Client: The target is tRNA-(Guanine-N1)-methyltransferase: MWLDIGEINDIPRRGARCVNTPRGKIGVFRTQDDRIFAIEDHCPHKGGPLTQGIVHGASVTCPLHNWVISLETGKATGADEGSVPTIPVRVTEGRIEIALGEALVAAE

The starting minibinder is: SLEKKFKNKKEAKKYRKMFKRKIDILKDIFDEYPEYFKDTEKRIRELFNKDDLEALYEALKETAERIKKLLPEDEQGNIDRFLRALENP

Co-folded model of the target and the binder:
Amino acid sequence: MWLDIGEINDIPRRGARCVNTPRGKIGVFRTQDDRIFAIEDHCPHKGGPLTQGIVHGASVTCPLHNWVISLETGKATGADEGSVPTIPVRVTEGRIEIALGEALVAAE
Amino acid sequence: SLEKKFKNKKEAKKYRKMFKRKIDILKDIFDEYPEYFKDTEKRIRELFNKDDLEALYEALKETAERIKKLLPEDEQGNIDRFLRALENP
Repeated sequence: MWLDIGEINDIPRRGARCVNTPRGKIGVFRTQDDRIFAIEDHCPHKGGPLTQGIVHGASVTCPLHNWVISLETGKATGADEGSVPTIPVRVTEGRIEIALGEALVAAE
Repeated sequence: SLEKKFKNKKEAKKYRKMFKRKIDILKDIFDEYPEYFKDTEKRIRELFNKDDLEALYEALKETAERIKKLLPEDEQGNIDRFLRALENP
């Protein structure tokens, strides 16, 4: 199931938006080069809100303990270990959609 | 004070770790605007390698403030979060 969450230009470059869904809070991130990523808004360390972190390249640094999470894979990078689920995303004519049902099926 | 914390062995290790991550965060911008930051990036990495935490803190703060003035207003939030985090590891 694809959920329309709005326009790409609603998110600043190097910014994020937190979306409440039946699956929980999903962070939708826009990089400087306009790539869009979606991951659960819950840092694998202690649940910090990744959407309030610092976006750099294709990564986000969590505001609580500075874990760096890859937006591409959801995995912590550097010396940290852990991951968050990634959510499929597509952008069509400036609209962002995320796939909630497909992520559940893929995890099985 | 920060000077006192930088002299404490356990606190200094904590700050050094956090500063390393802040340098990595800035690399994205350094690569985007190399003519503005090439000498700045070199200085910051030298200060990190020398373990001069007080000078590194000031250089990171100054650099972030310069970056904030360069970026469009809607991108400044990312730098504001950087500046707040720099003082509260």

Consultant: All structures and binding effects here are computed estimates that only experiments could confirm.

Client: My colleague expects N78->F, in the binder's helix 5, to weaken binding. Is that so?

Consultant: Yes, predicted binding is weaker. N78 rests against target R14 and I54 and hydrogen-bonds to the backbone of V55. A phenyl ring cannot make that bond, and the design has no reliable pose.

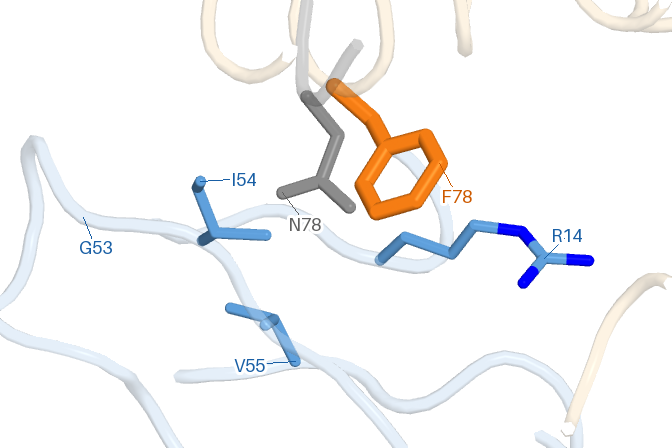
N78->F near target R14, I54 and V55, with the old side chain gray, the new one orange and target residues blue. Dashes in these pictures mark polar contacts in a single prediction; the text follows the consensus of the predictions, so the two can differ.

Client: My supervisor asks whether D74->Y, in a binder loop, is predicted to bind better.

Consultant: No, it is predicted to bind more poorly. D74 only grazes target P12, and with tyrosine the binder's placement becomes uncertain. So faint a contact does not explain the loss.

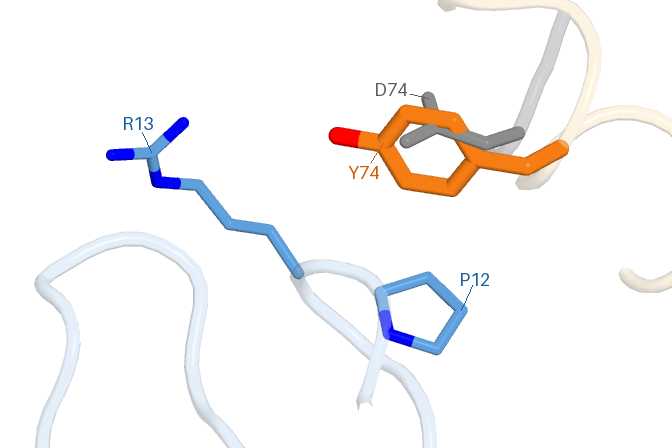
D74->Y, overlaid on the parent's pose, near target P12 and R13.

Client: Is I25->R, in helix 2, expected to bind worse?

Consultant: Yes, worse in the prediction. I25 nestles against I54, H56 and T61 on the target's strands. A long, charged arginine probably suits that partly nonpolar patch badly, and no dependable pose emerges.

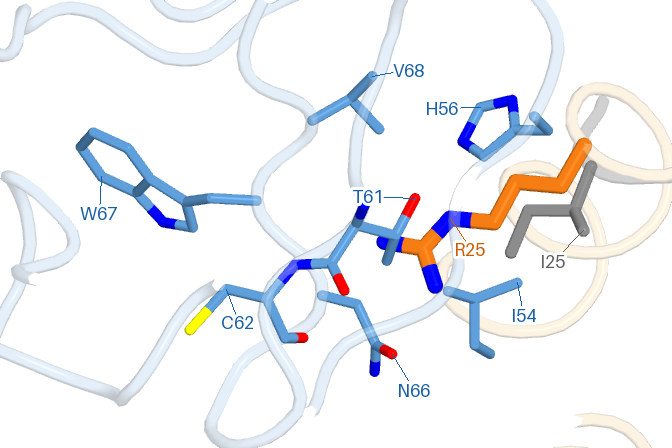
I25->R, overlaid on the parent's pose, near target I54, H56 and T61.

Client: Is my colleague right to expect poorer binding from N78->L?

Consultant: Yes, the predictions agree, and the pose is unresolved. Leucine is close to asparagine in size but, like phenylalanine, cannot hydrogen-bond to target V55. That suggests the polar amide matters here.

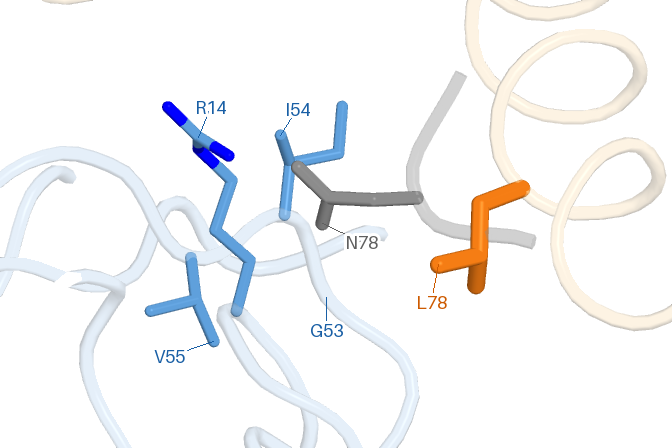
N78->L, overlaid on the parent's pose, near target R14, I54 and V55.

Client: Is E32->D, in helix 2, predicted to make a better binder?

Consultant: Yes, a far better one in the model, and it becomes the parent. Aspartate keeps glutamate's salt bridge to target R14 and still touches Q32, though without the hydrogen bond. Elsewhere, binder D28 gains a hydrogen bond to target H56, while binder E75 loses its bridge to R14. The shorter acid may seat the helix better, but the contacts do not explain so large a gain.

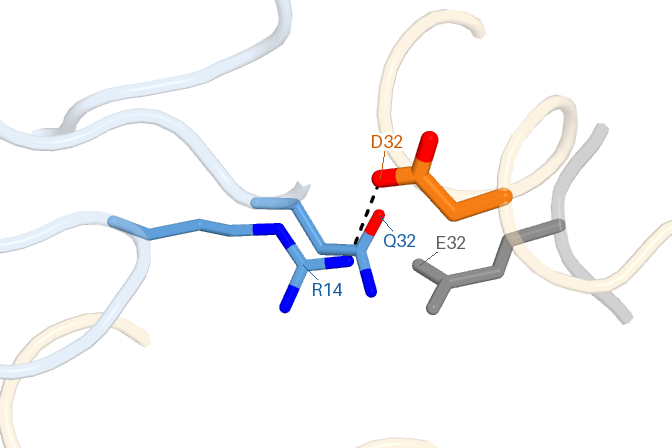
E32->D beside target R14 and Q32.

Client: Will R81->L, in helix 5, lower predicted binding?

Consultant: Yes, sharply. R81 hydrogen-bonds to the backbone of target G53. Leucine has no side-chain donor to replace that likely anchor, and the model cannot place the binder with confidence.

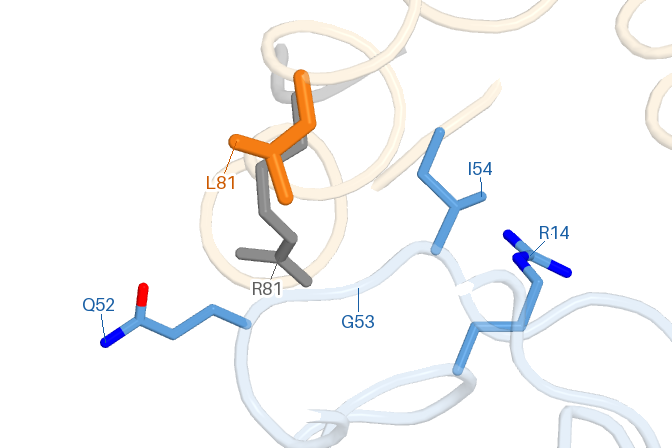
R81->L near target Q52, G53 and I54.

Client: My colleague expects I29->D, in helix 2, to bind more poorly than the parent. Does it?

Consultant: Yes, by prediction. I29 just brushes target R14, whereas aspartate forms a salt bridge with it. However, binder D28 trades its hydrogen bond to target H56 for one to the G57 backbone, and binder D32 leaves target Q32. Another acid among D28 and D32 may crowd the negative charge.

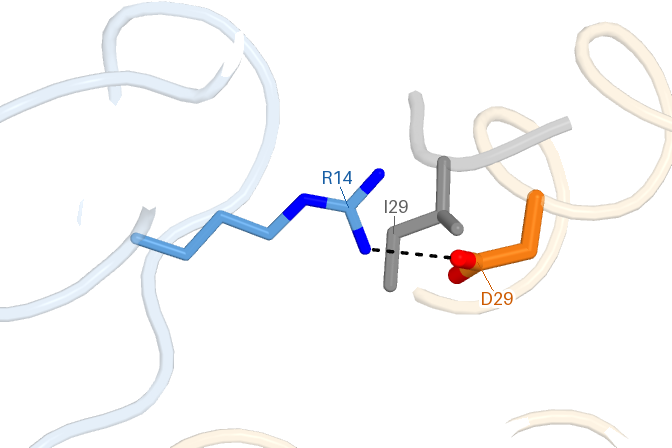
I29->D beside target R14.

Client: My supervisor wants to know whether D32->F improves predicted binding.

Consultant: No, it reduces it. The ring still lies against target Q32 but cannot form aspartate's salt bridge to R14. Packing alone seems a poor substitute for that charge pair.

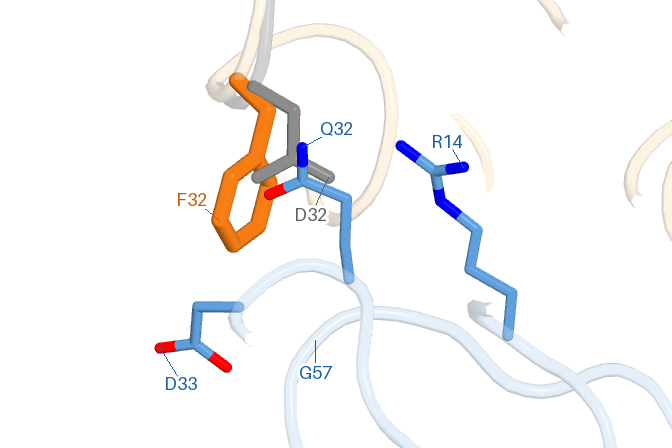
D32->F near target R14 and Q32.

Client: Is D32->M expected to bind worse?

Consultant: Yes, far worse in the prediction, with no trustworthy pose. Neutral methionine also removes the charge that pairs with target R14, though why it fares worse than phenylalanine is unclear.

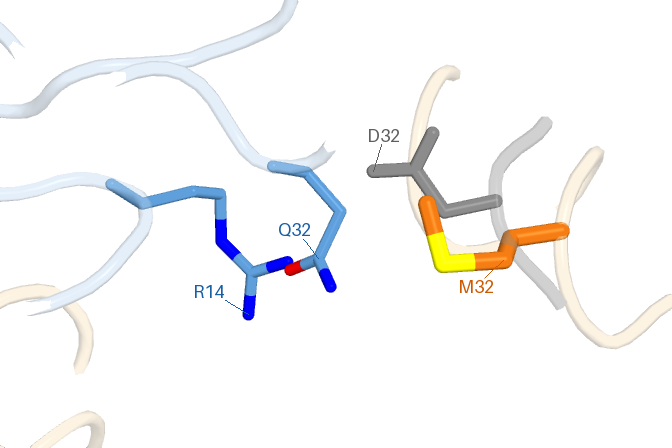
D32->M near target R14 and Q32.

Client: Is it true, as my colleague expects, that Y33->R, in the loop after helix 2, weakens binding?

Consultant: Yes, predicted binding falls steeply. Y33 has only a glancing contact with target R14, and the arginine design has no settled pose. A positive charge so near R14 may repel it or compete for the binder's acids.

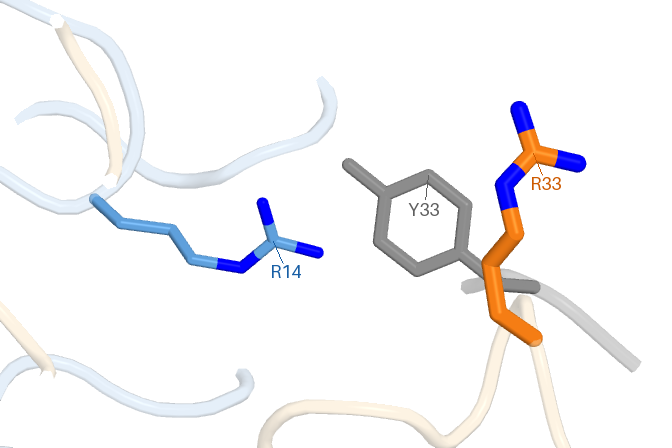
Y33->R near target R14.

Client: Does D32->K come out as a better binder in the predictions?

Consultant: No, a poorer one. Lysine touches target Q32 but loses the bridge to R14. Binder D28 picks up a bridge to R14, yet its bond to H56 goes, as do the links from binder R21 to target D80 and binder K22 to target N66. Every replacement here points to a preference for an acid.

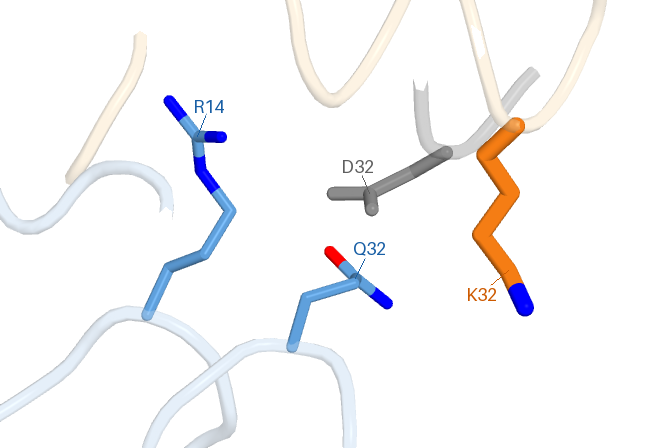
D32->K near target R14 and Q32.

Client: Is R81->S going to bind worse, by prediction?

Consultant: Yes, much worse, and its position on the target is uncertain. Serine can donate a hydrogen bond but is probably too short to reach the target's G53 backbone. Together with leucine, it suggests this position needs both length and polarity.

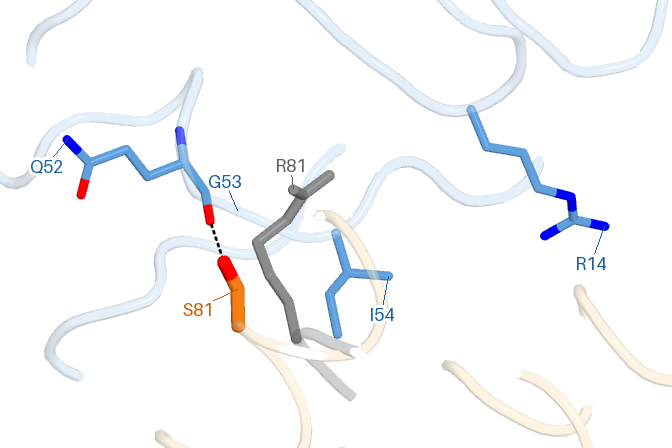
R81->S near target Q52, G53 and I54.

Client: My colleague expects weaker binding from A85->F, in helix 5. Do you agree?

Consultant: No, predicted binding is stronger, and this becomes the parent. Alanine makes no lasting contact, while phenylalanine reaches target I54 and N66, plausibly covering exposed surface. Binder I29 and Y33 also settle against target H56 and R14 respectively, although binder I25 leaves I54 and binder K22 loses its bond to N66.

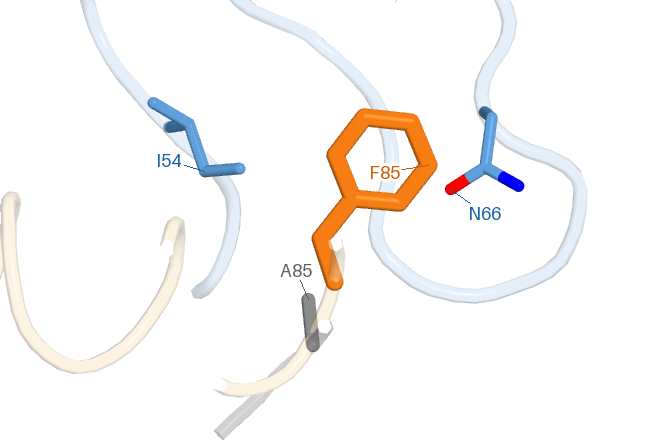
A85->F beside target I54 and N66.

Client: My supervisor asks about D74->Y on this parent. Is it predicted to bind better?

Consultant: No, they are on par in the model. Aspartate and tyrosine both lean on target P12, so the ring adds no new partner. The same swap hurt the starting design, so its effect appears to depend on the rest of the binder.

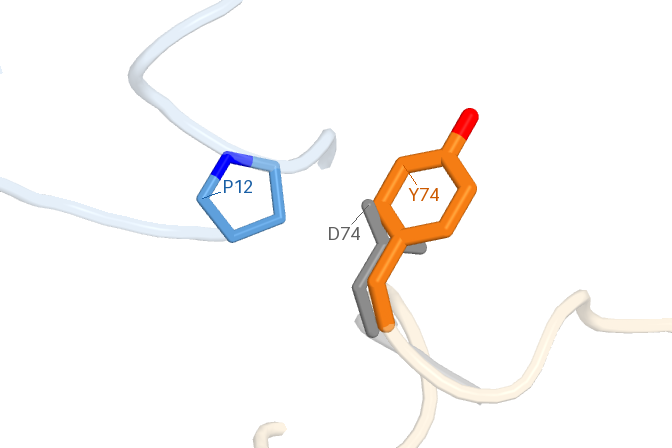
D74->Y beside target P12.

Client: Is the loop swap E75->R expected to bind worse?

Consultant: Yes, far worse by prediction. E75 lies against target R13, with R14 next door. Reversing its charge probably turns attraction into repulsion, and no convincing pose remains.

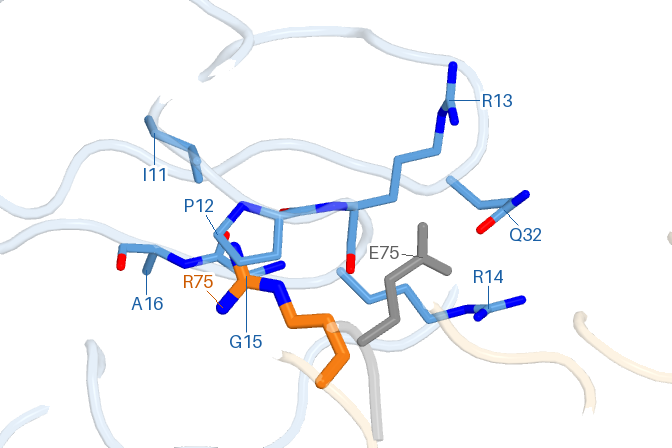
E75->R, overlaid on the parent's pose, near target P12, R13 and R14.

Client: Is my colleague right to expect poorer binding from I29->Y?

Consultant: No, it is predicted to bind more strongly and becomes the parent. Isoleucine touches target R14 and H56; tyrosine touches only R14, where an aromatic ring may suit the flat, charged guanidinium better than an extra acid does. Binder D28 gains a salt bridge and a backbone hydrogen bond to R14, and binder I25 returns to target I54. These seem to outweigh the lost contacts of binder D28 with H56, D32 with Q32 and Y33 with R14.

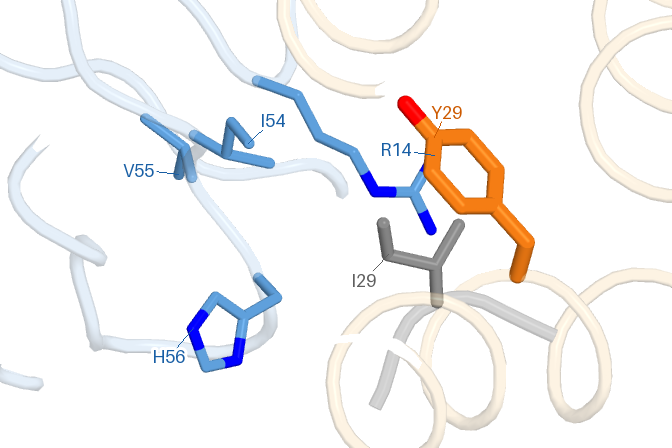
I29->Y near target R14, I54 and H56.

Client: Does F85->I make a better binder in the model?

Consultant: No, predicted binding is comparable, so F85 stays. In this parent the ring rests on target P63. Isoleucine touches both P63 and I54, and binder K22 regains its bond to target N66. The site seems to want nonpolar bulk, aromatic or not.

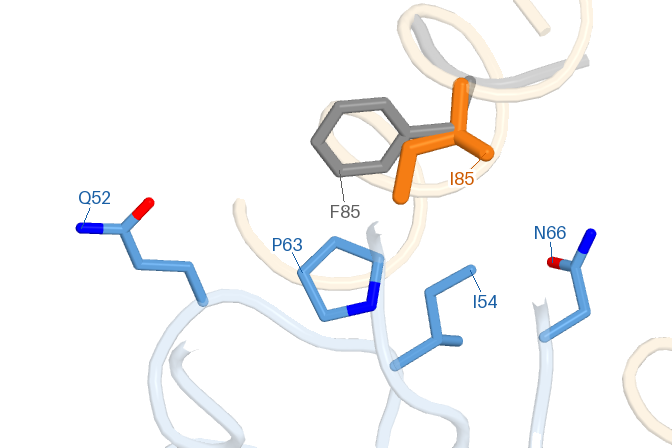
F85->I near target I54, P63 and N66.

Client: Will D24->P, in helix 2, be worse for predicted binding?

Consultant: No, about equal, and the parent stays. D24 has no steady partner, and proline merely skims target H56. Binder K22 bonds to target N66 and binder F85 reaches I54, with no net benefit. Proline often strains a helix, but no cost is apparent here.

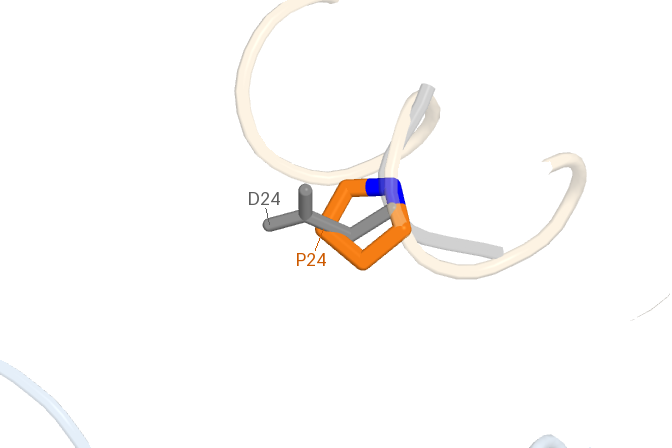
D24->P, with no target residue close enough to be drawn.

Client: My colleague expects D74->F to bind more poorly. Is that so?

Consultant: No, predicted binding is comparable, and the swap is not kept. Aspartate hardly reaches target P12, while phenylalanine spreads across D10, I11 and P12. Binder F85 gains target I54, but binder I25 loses T61. As with tyrosine, a ring at this edge seems to bring no advantage.

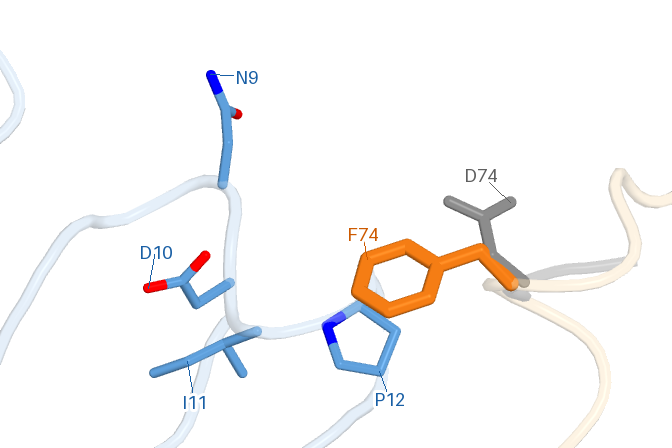
D74->F beside target D10, I11 and P12.

Client: Which design is best overall?

Consultant: The one carrying E32->D + A85->F + I29->Y. It has a confidently modelled interface and is predicted to bind far better than the start: SLEKKFKNKKEAKKYRKMFKRKIDILKDYFDDYPEYFKDTEKRIRELFNKDDLEALYEALKETAERIKKLLPEDEQGNIDRFLRFLENP

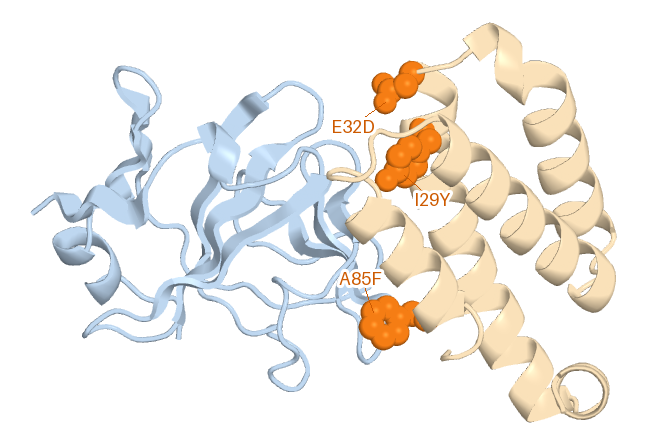
The whole final complex, with the target pale blue, the binder pale orange and side chains that differ from the start as orange spheres.

Client: What does this target want from a binder?

Consultant: The predictions favor acids facing the target's arginines: binder D28 and the short D32 for R14, and E75 for R13. An aromatic Y29 suits R14 too. They favor nonpolar I25 against target I54, H56 and T61, and a bulky hydrophobe, F or I, at binder position 85 near P63.

The target's backbone calls for polar partners: binder N78 for V55 and the long R81 for G53. Binder R21 also bonds to the N66 backbone and pairs with target D80, though no swap tests it.

The predictions argue against positive charge at binder positions 25, 32, 33 and 75, an extra acid at 29, nonpolar residues at 32, 78 and 81, and a short side chain at 81. The swaps tried at 24 and 74 offer no predicted gain.